The target is a response regulator from the bacterial candidate phyla. Its binding site is a largely helical surface bordered by loops, and the binder is a nanobody.

Target sequence: MSTILVVEDEQNLNEAYQMILKHHGHKVLAAYDGNEALDITNDVEPDLILLDLRMPQMGGVEFLKQYDLKKNHPNVKVVIFSNLDTQHEIDEAYRLGADKYMLKAWASPKELIQLVDTLLRQKK

Starting nanobody sequence: EVQLVESGGGLVQPGRSLTLSCAASGFTISGLFLGWYRQAPGKQRELVAAIYLDTIMYADSVKGRFTISRDNAKNSIYLQMNSLRPEDTALYYCAAFDFDIQRFYWGQGTQVTVSS

Predicted starting complex, target first:
């Protein structure tokens, strides 16, 4: 059992992905923008973050800058789980420590779970 | 033609019960995210209960009072609402999400009014 934080601004979609992860046996926390994700992660260090890049208030790239994975959270896995980001946004997320990028539009529940399980077994 | 049609709403006194039903047509509900949402006047729509395969989630405000279920043979989703309170007054929507095509389907809603 691992703790996964889902960061997605669209509430209905966040809830749907929470259910996939809960069904697979994970603890799931939810944040609806980058500020809420920072607040939650001050109290709890998740094993993995599913992170949308395009959110109001604070987007995913700005969240990663403030969270500072490499310095402060080297064991946390990050999957960018998003739609149609620019190559610049994707490259910046990887530079900031993201582990994988997955398009929502092309990811089934099975594919999402396989990626999550693979990353959770890996050491950083 | 894809539809979700809710029924079972109405005006009831506090402390009473209602059962909402949602019939799906044009698609099969098995394997989808299924949920009941509600929207009170002047508020955002919120999740009340969801079911995905054999996993269920409830809003804190309804835990212990509401029960979601489904009947795959009837292609229908249900919400049993017990111990109703005035704050449960809302338009209740049935919803389904197909992960493969990234699409939510919504019903038109059924009104539940809890008042003396």
């Amino acid at each position: 059992m691992s703790t996964i934080l889902v960061v997605e601004d669209e509430q209905n979609l966040n809830e749907a992905y929470q259910m996939i992860l809960k069904h697979h046996g994970h603890k799931v926390l939810a944040a609806y923008d980058g500020n809420e994700a920072l607040d939650i992660t001050n109290d709890v260090e998740p094993d993995l973050i599913l992170l949308d890049l395009r959110m109001p208030q604070m987007g995913g790239v700005e969240f990663l800058k403030q969270y500072d994975l490499k310095k402060n959270h080297p064991n946390v896995k990050v999957v960018i789980f998003s739609n149609l980001d620019t190559q610049h946004e994707i490259d910046e997320a990887y530079r900031l420590g993201a582990d994988k990028y997955m398009l929502k539009a092309w990811a089934s529940p099975k594919e999402l779970i396989q990626l999550v399980d693979t990353l959770l077994r890996q050491k950083k | 033609e894809v539809q979700l049609v809710e029924s079972g709403g109405g005006l009831v006194q506090p402390g009473r019960s209602l059962t909402l039903s949602c019939a799906a047509s044009g698609f099969t509900i098995s394997g989808l995210f299924l949920g009941w949402y509600r929207q009170a006047p002047g508020k955002q729509r919120e999740l009340v209960a969801a079911i995905y395969l054999d996993t269920i989630m409830y809003a804190d405000s309804v835990k212990g009072r509401f029960t979601i279920s489904r009947d795959n043979a009837k292609n229908s989703i249900y919400l049993q609402m017990n111990s109703l309170r005035p704050e449960d007054t809302a338009l209740y929507y049935c919803a389904a999400f197909d992960f493969d095509i990234q699409r939510f389907y919504w019903g038109q809603g059924t009104q539940v009014t809890v008042s003396s």

Residues are numbered sequentially along each chain rather than by an antibody scheme. Every structure here is a model and every verdict on binding a prediction computed from it, with nothing measured. Each trial makes substitutions in the reference, the best nanobody so far, which at first is the starting sequence.

## Trial 1

Problem: In CDR3, F99 rests against target A16, Y17, I20 and P109, and F104 against target N12 and L13. What does F99D+F104P do?

Solution: It is predicted to impair binding severely, and no reliable pose emerges. Aspartate brings charge to a mostly nonpolar patch, while proline removes an aromatic ring and constrains the backbone. Either could be responsible.

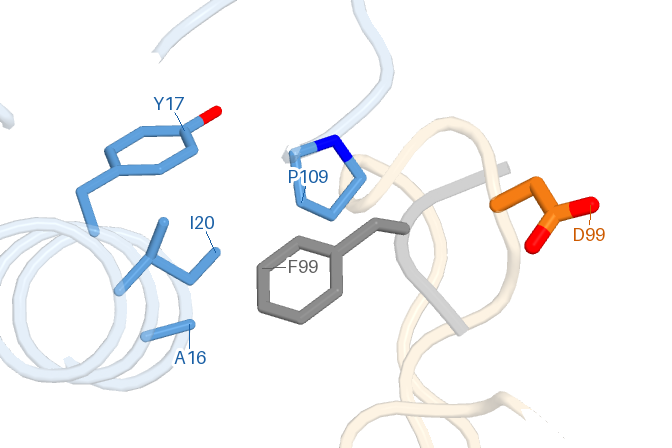
F99D is shown with target A16, Y17, I20 and P109, with the old side chain gray, the new one orange and target residues blue. Only one of the repeated predictions is pictured each time, with dashes for its possible hydrogen bonds; the text goes by what most predictions agree on, which may be fewer bonds.

## Trial 2

Problem: F33 in CDR1 touches target E15, A16 and M19, M57 in CDR2 touches target M19 and K22, and F99 covers the patch around target I20. How does F33M+M57G+F99I fare?

Solution: It comes out far behind in the prediction, without a dependable placement. Losing both rings and the side chain at 57 probably removes too much packing surface.

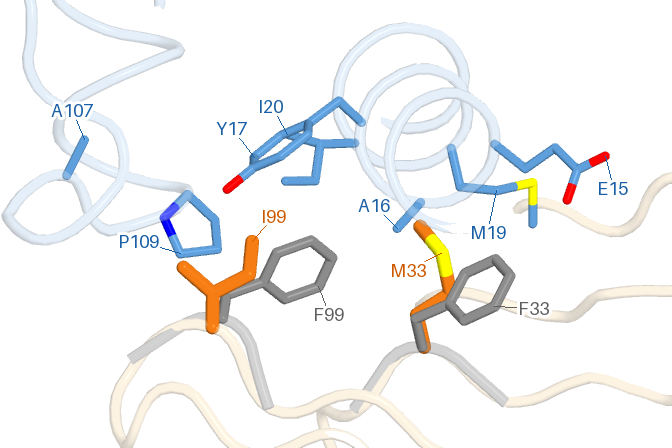
F99I and F33M, overlaid on the reference pose, appear with target E15, A16, M19, I20 and P109.

## Trial 3

Problem: I51 in CDR2 only grazes target M19. Does I51V matter?

Solution: Predicted binding is essentially unchanged, and the reference stays. Valine grazes target M19 too, so the missing methyl group seems unimportant. Binder D54 loses its hydrogen bond to target H23 at no evident cost.

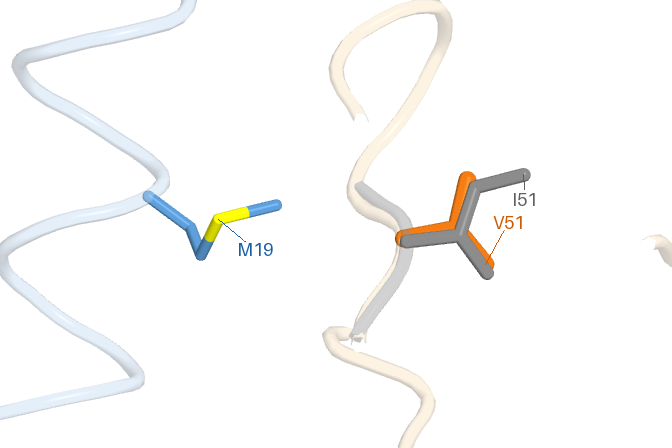
I51V is shown beside target M19.

## Trial 4

Problem: T55 in CDR2 touches target M19 and H23, hydrogen bonding to the latter, while F97 in CDR3 lies against target L13 and A16. What follows from T55S+F97W?

Solution: A large predicted loss follows, and the pose becomes uncertain. Tryptophan may be too bulky against the helix, or threonine's methyl group may be missed.

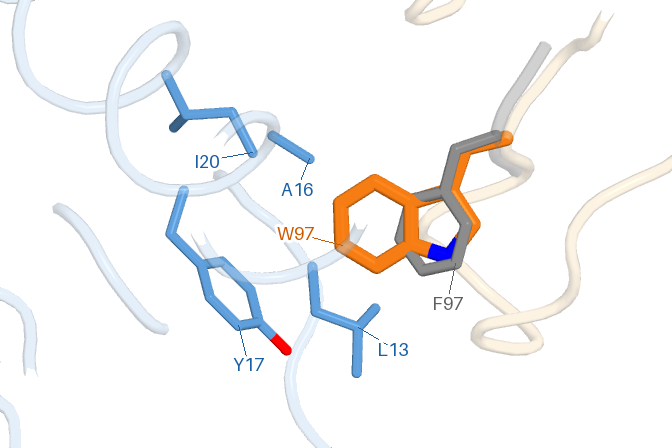
F97W is shown with target L13, A16, Y17 and I20.

## Trial 5

Problem: L53 in CDR2 leans on target H23. What is the effect of L53D?

Solution: It is predicted to impair binding. Aspartate finds no lasting partner and the nanobody shifts. Binder F33 and Y52 leave target M19, and binder Y37 trades its hydrogen bond to target E15 for one to the backbone of target N12. New contacts with target I20 and Q11 do not compensate, suggesting that leucine helps hold the nanobody in position.

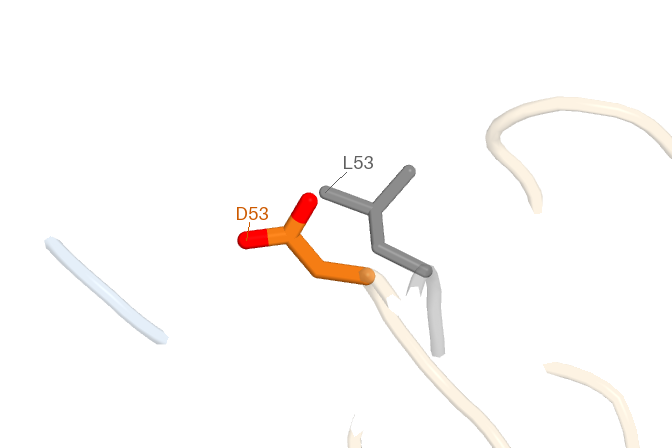
L53D is shown with the reference nanobody overlaid on the new pose.

## Trial 6

Problem: In CDR2, I51 and I56 just brush target M19, and D54 hydrogen bonds to target H23. How does I51W+D54T+I56Y compare?

Solution: It comes out behind in the prediction. Threonine keeps the hydrogen bond and both new rings remain marginal to the interface, so the contacts do not explain the result.

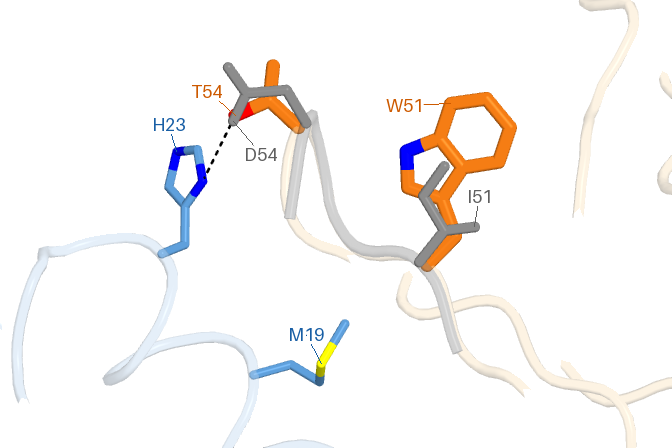
D54T and I51W are shown with target M19 and H23.

## Trial 7

Problem: L32 in CDR1 has no consistent target partner. Q102 in CDR3 hydrogen bonds to target Y17 and to the backbone of target K104, a residue it also rests against. What does L32N+Q102R bring?

Solution: The result is a predicted loss. Arginine bonds to the backbone of target K104 and A105 and reaches target A107, but target Y17 loses both its hydrogen bond and its contact with binder F99. That may be the cost, though L32N could also unsettle the nanobody itself.

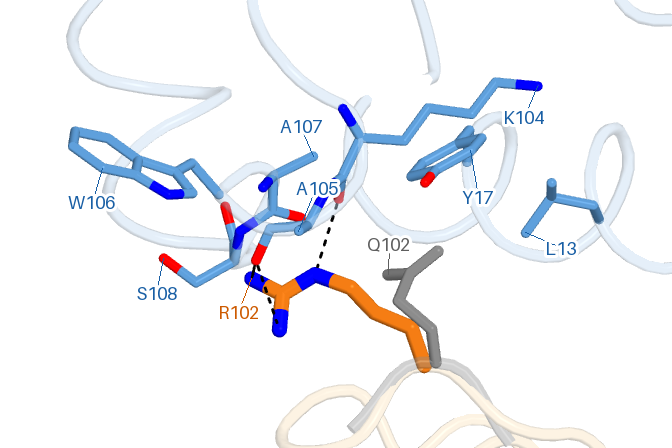
Q102R is shown with target Y17, K104, A105 and A107.

## Trial 8

Problem: Y52 in CDR2 spans target M19, I20 and H23, D54 bonds to target H23, and F97 meets target L13 and A16. What happens with Y52W+D54T+F97I?

Solution: The variant falls far behind in the prediction, with no trustworthy pose. Enlarging one aromatic side chain while removing another plausibly spoils the fit along the helix.

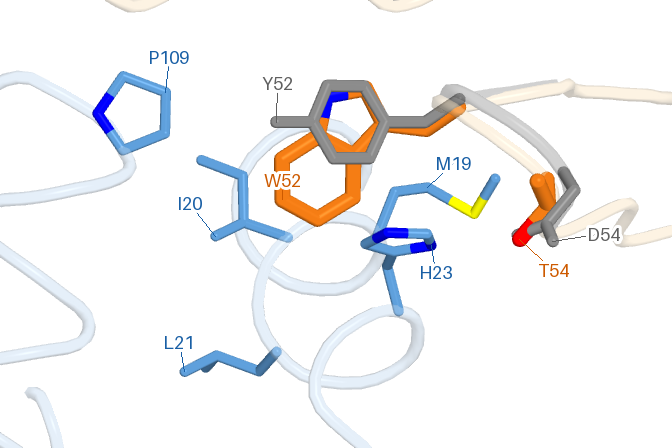
Y52W and D54T, overlaid on the reference pose, appear with target M19, I20 and H23.

## Trial 9

Problem: Binder F97 covers target L13 and A16, and binder Q102 links target Y17 and K104. How does F97L+Q102Y do?

Solution: It is predicted to impair binding greatly and yields no convincing complex. Leucine may not replace the ring's flat surface, and tyrosine may not fit where glutamine makes its hydrogen bonds.

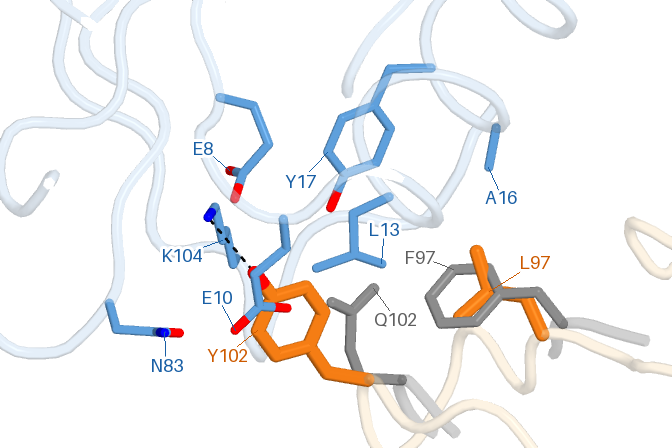
Q102Y and F97L are shown with target L13, A16, Y17, N83 and K104.

## Trial 10

Problem: Binder Y52 and T55 share target M19 and H23, while binder Y52 and F99 share target I20. What comes of Y52T+T55D+F99R?

Solution: The predicted loss is large, and the nanobody cannot be placed reliably. Removing rings and bringing charges to a mostly hydrophobic surface is a likely cause.

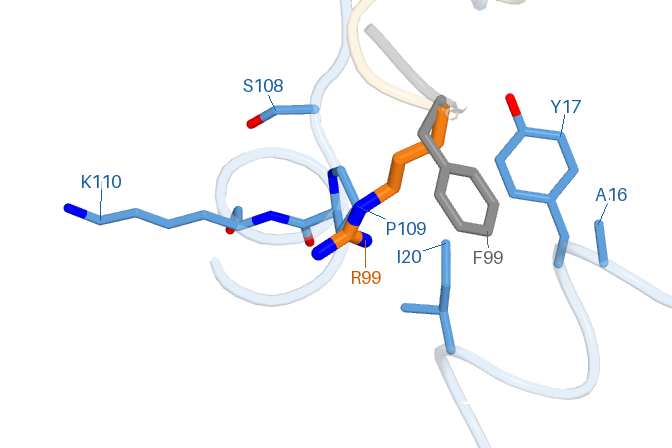
F99R, overlaid on the reference pose, appears with target A16, Y17, I20 and P109.

## Trial 11

Problem: Binder F33 meets target E15, A16 and M19, I56 skims target M19, and F99 sits on target A16, Y17, I20 and P109. What does F33Y+I56F+F99Y do?

Solution: It is predicted to improve binding and becomes the reference. Y99 keeps the old ring's contacts and adds a hydrogen bond to the backbone of target A16, while Y33 and F56 touch what their predecessors did. The added bond is a plausible reason, although no substitution is tested alone.

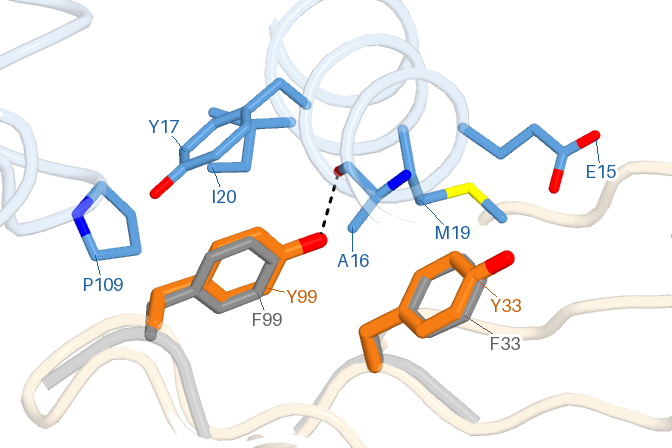
F99Y and F33Y are shown with target E15, A16, Y17, M19, I20 and P109.

## Trial 12

Problem: Binder I51 lies at the fringe of target M19, D54 bonds to target H23, and F104 covers target N12 and L13. How does I51E+D54Q+F104S fare?

Solution: It comes out far behind in the prediction, with no settled pose. Serine probably leaves target L13 poorly covered, and glutamate at a position that usually faces inward may disturb CDR2.

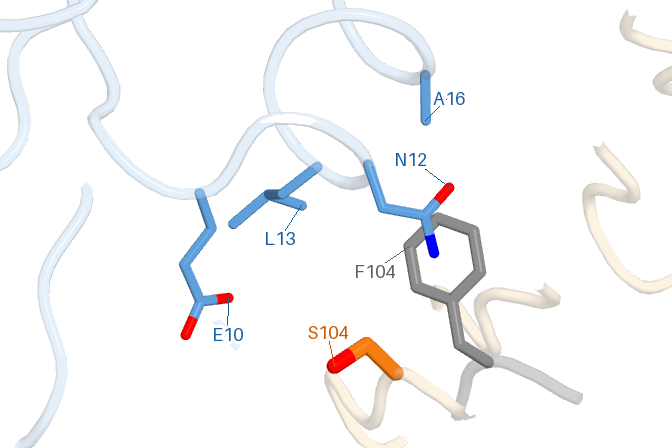
F104S is shown with target E10, N12, L13 and A16.

## Trial 13

Problem: In the current reference, M57 of CDR2 touches target E15, M19 and K22. What is the effect of M57D?

Solution: This is a predicted gain, and D57 is carried forward. Aspartate leaves target E15, stays against target M19 and forms a salt bridge with target K22. A negative charge appears to suit that lysine better than methionine's nonpolar contact does.

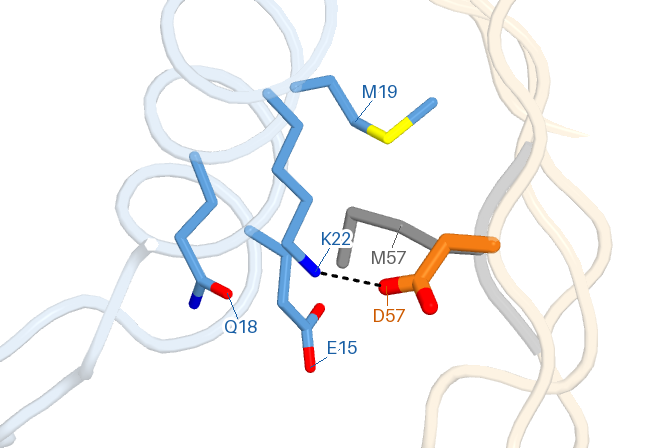
M57D is shown with target E15, Q18, M19 and K22.

## Trial 14

Problem: Binder T55 touches target M19, K22 and H23 and hydrogen bonds to the histidine. Binder Y99 covers the patch around target I20 and bonds to the backbone of target A16. What follows from T55V+Y99W?

Solution: The pair is predicted to impair binding sharply. Both side chains keep their neighbors but lose their hydrogen bonds, and binder F97 loses contact with target A16 and Y17. The hydroxyl groups may matter, and tryptophan may also crowd F97.

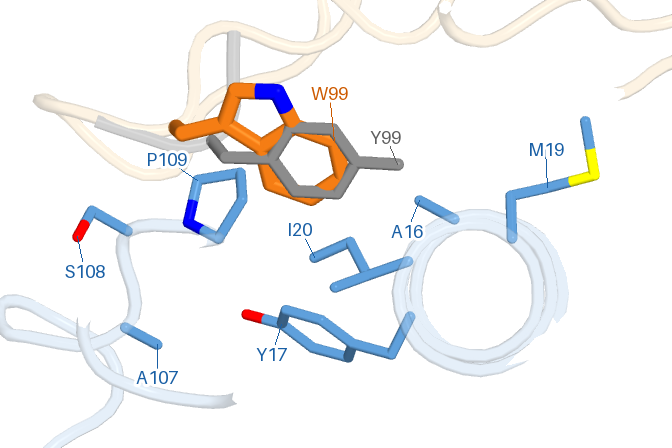
Y99W is shown with target A16, Y17, I20 and P109.

## Trial 15

Problem: Binder Y33 touches target E15, A16 and M19, D57 pairs with target K22, and Q102 bonds to target Y17 and K104. How does Y33F+D57T+Q102G compare?

Solution: It brings a large predicted loss. The salt bridge and glutamine's hydrogen bonds disappear, which probably accounts for much of it. Binder F33 and Y37 also lose their links to target E15, and new contacts from binder Y52 to target H24 and P109 do not make up the difference.

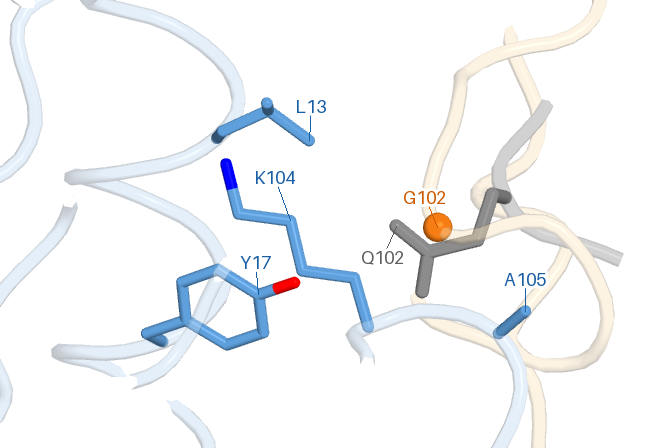
Q102G is shown with target L13, Y17, K104 and A105.

## Trial 16

Problem: Binder Y33 rests on target E15, A16 and M19, while R103 in CDR3 makes no persistent target contact. What does Y33F+R103Q do?

Solution: It comes out ahead in the prediction, and both substitutions are kept. F33 retains target A16 and M19 but not E15, binder A50 gains contact with target M19, and Q103 still has no partner. These small changes do not clearly explain the result, but they suggest that the hydroxyl at 33 is dispensable.

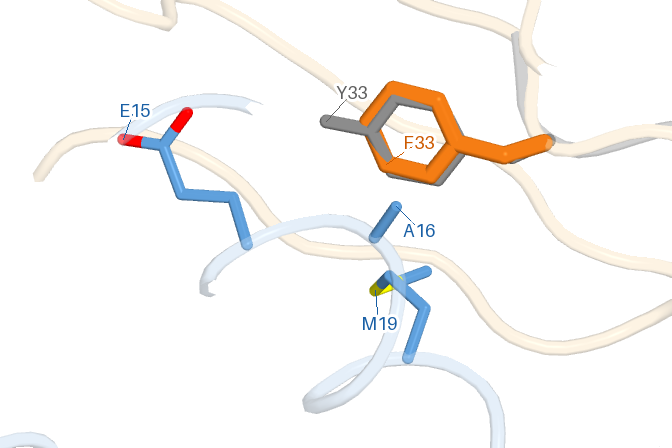
Y33F is shown with target E15, A16 and M19.

## What the predictions favor

The best design overall comes from trial 16: EVQLVESGGGLVQPGRSLTLSCAASGFTISGLFLGWYRQAPGKQRELVAAIYLDTFDYADSVKGRFTISRDNAKNSIYLQMNSLRPEDTALYYCAAFDYDIQQFYWGQGTQVTVSS

It carries I56F+M57D+F99Y+R103Q, with position 33 back to phenylalanine. It comes out far ahead of the start in the prediction, and its interface is modeled with confidence.

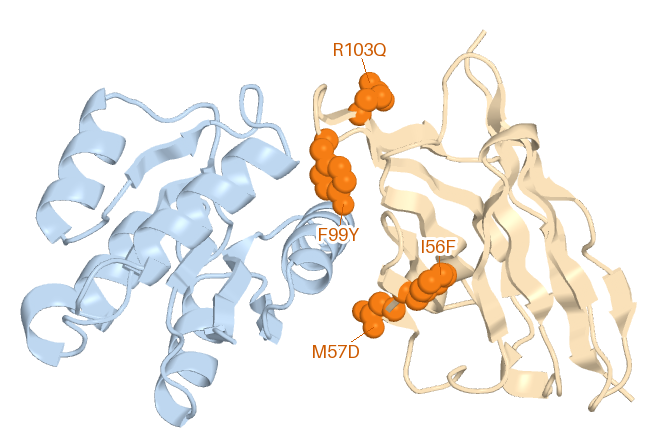
The final complex is shown with the target pale blue, the nanobody pale orange and side chains that differ from the start as orange spheres.

The predictions favor aromatic cover for the target's nonpolar helical face of L13, A16, Y17, M19 and I20, supplied by binder F33, Y52, F97, Y99 and F104. Phenylalanine or tyrosine serves at 33, and tyrosine at 99 adds a hydrogen bond to the target backbone. Framework residues Y37, L47 and W106, which are never varied, meet target N12 and E15.

Around this patch, they favor aspartate at 57 facing target K22, threonine at 55 and leucine at 53 beside target H23, and glutamine at 102 bridging target Y17 and the K104 backbone.

They disfavor aspartate at 53, as well as variants that enlarge or remove the rings at 52, 97 and 99, remove the ring at 104, or replace T55 or Q102. Apart from position 53, these warnings rest on combined substitutions, so each residue's share remains uncertain.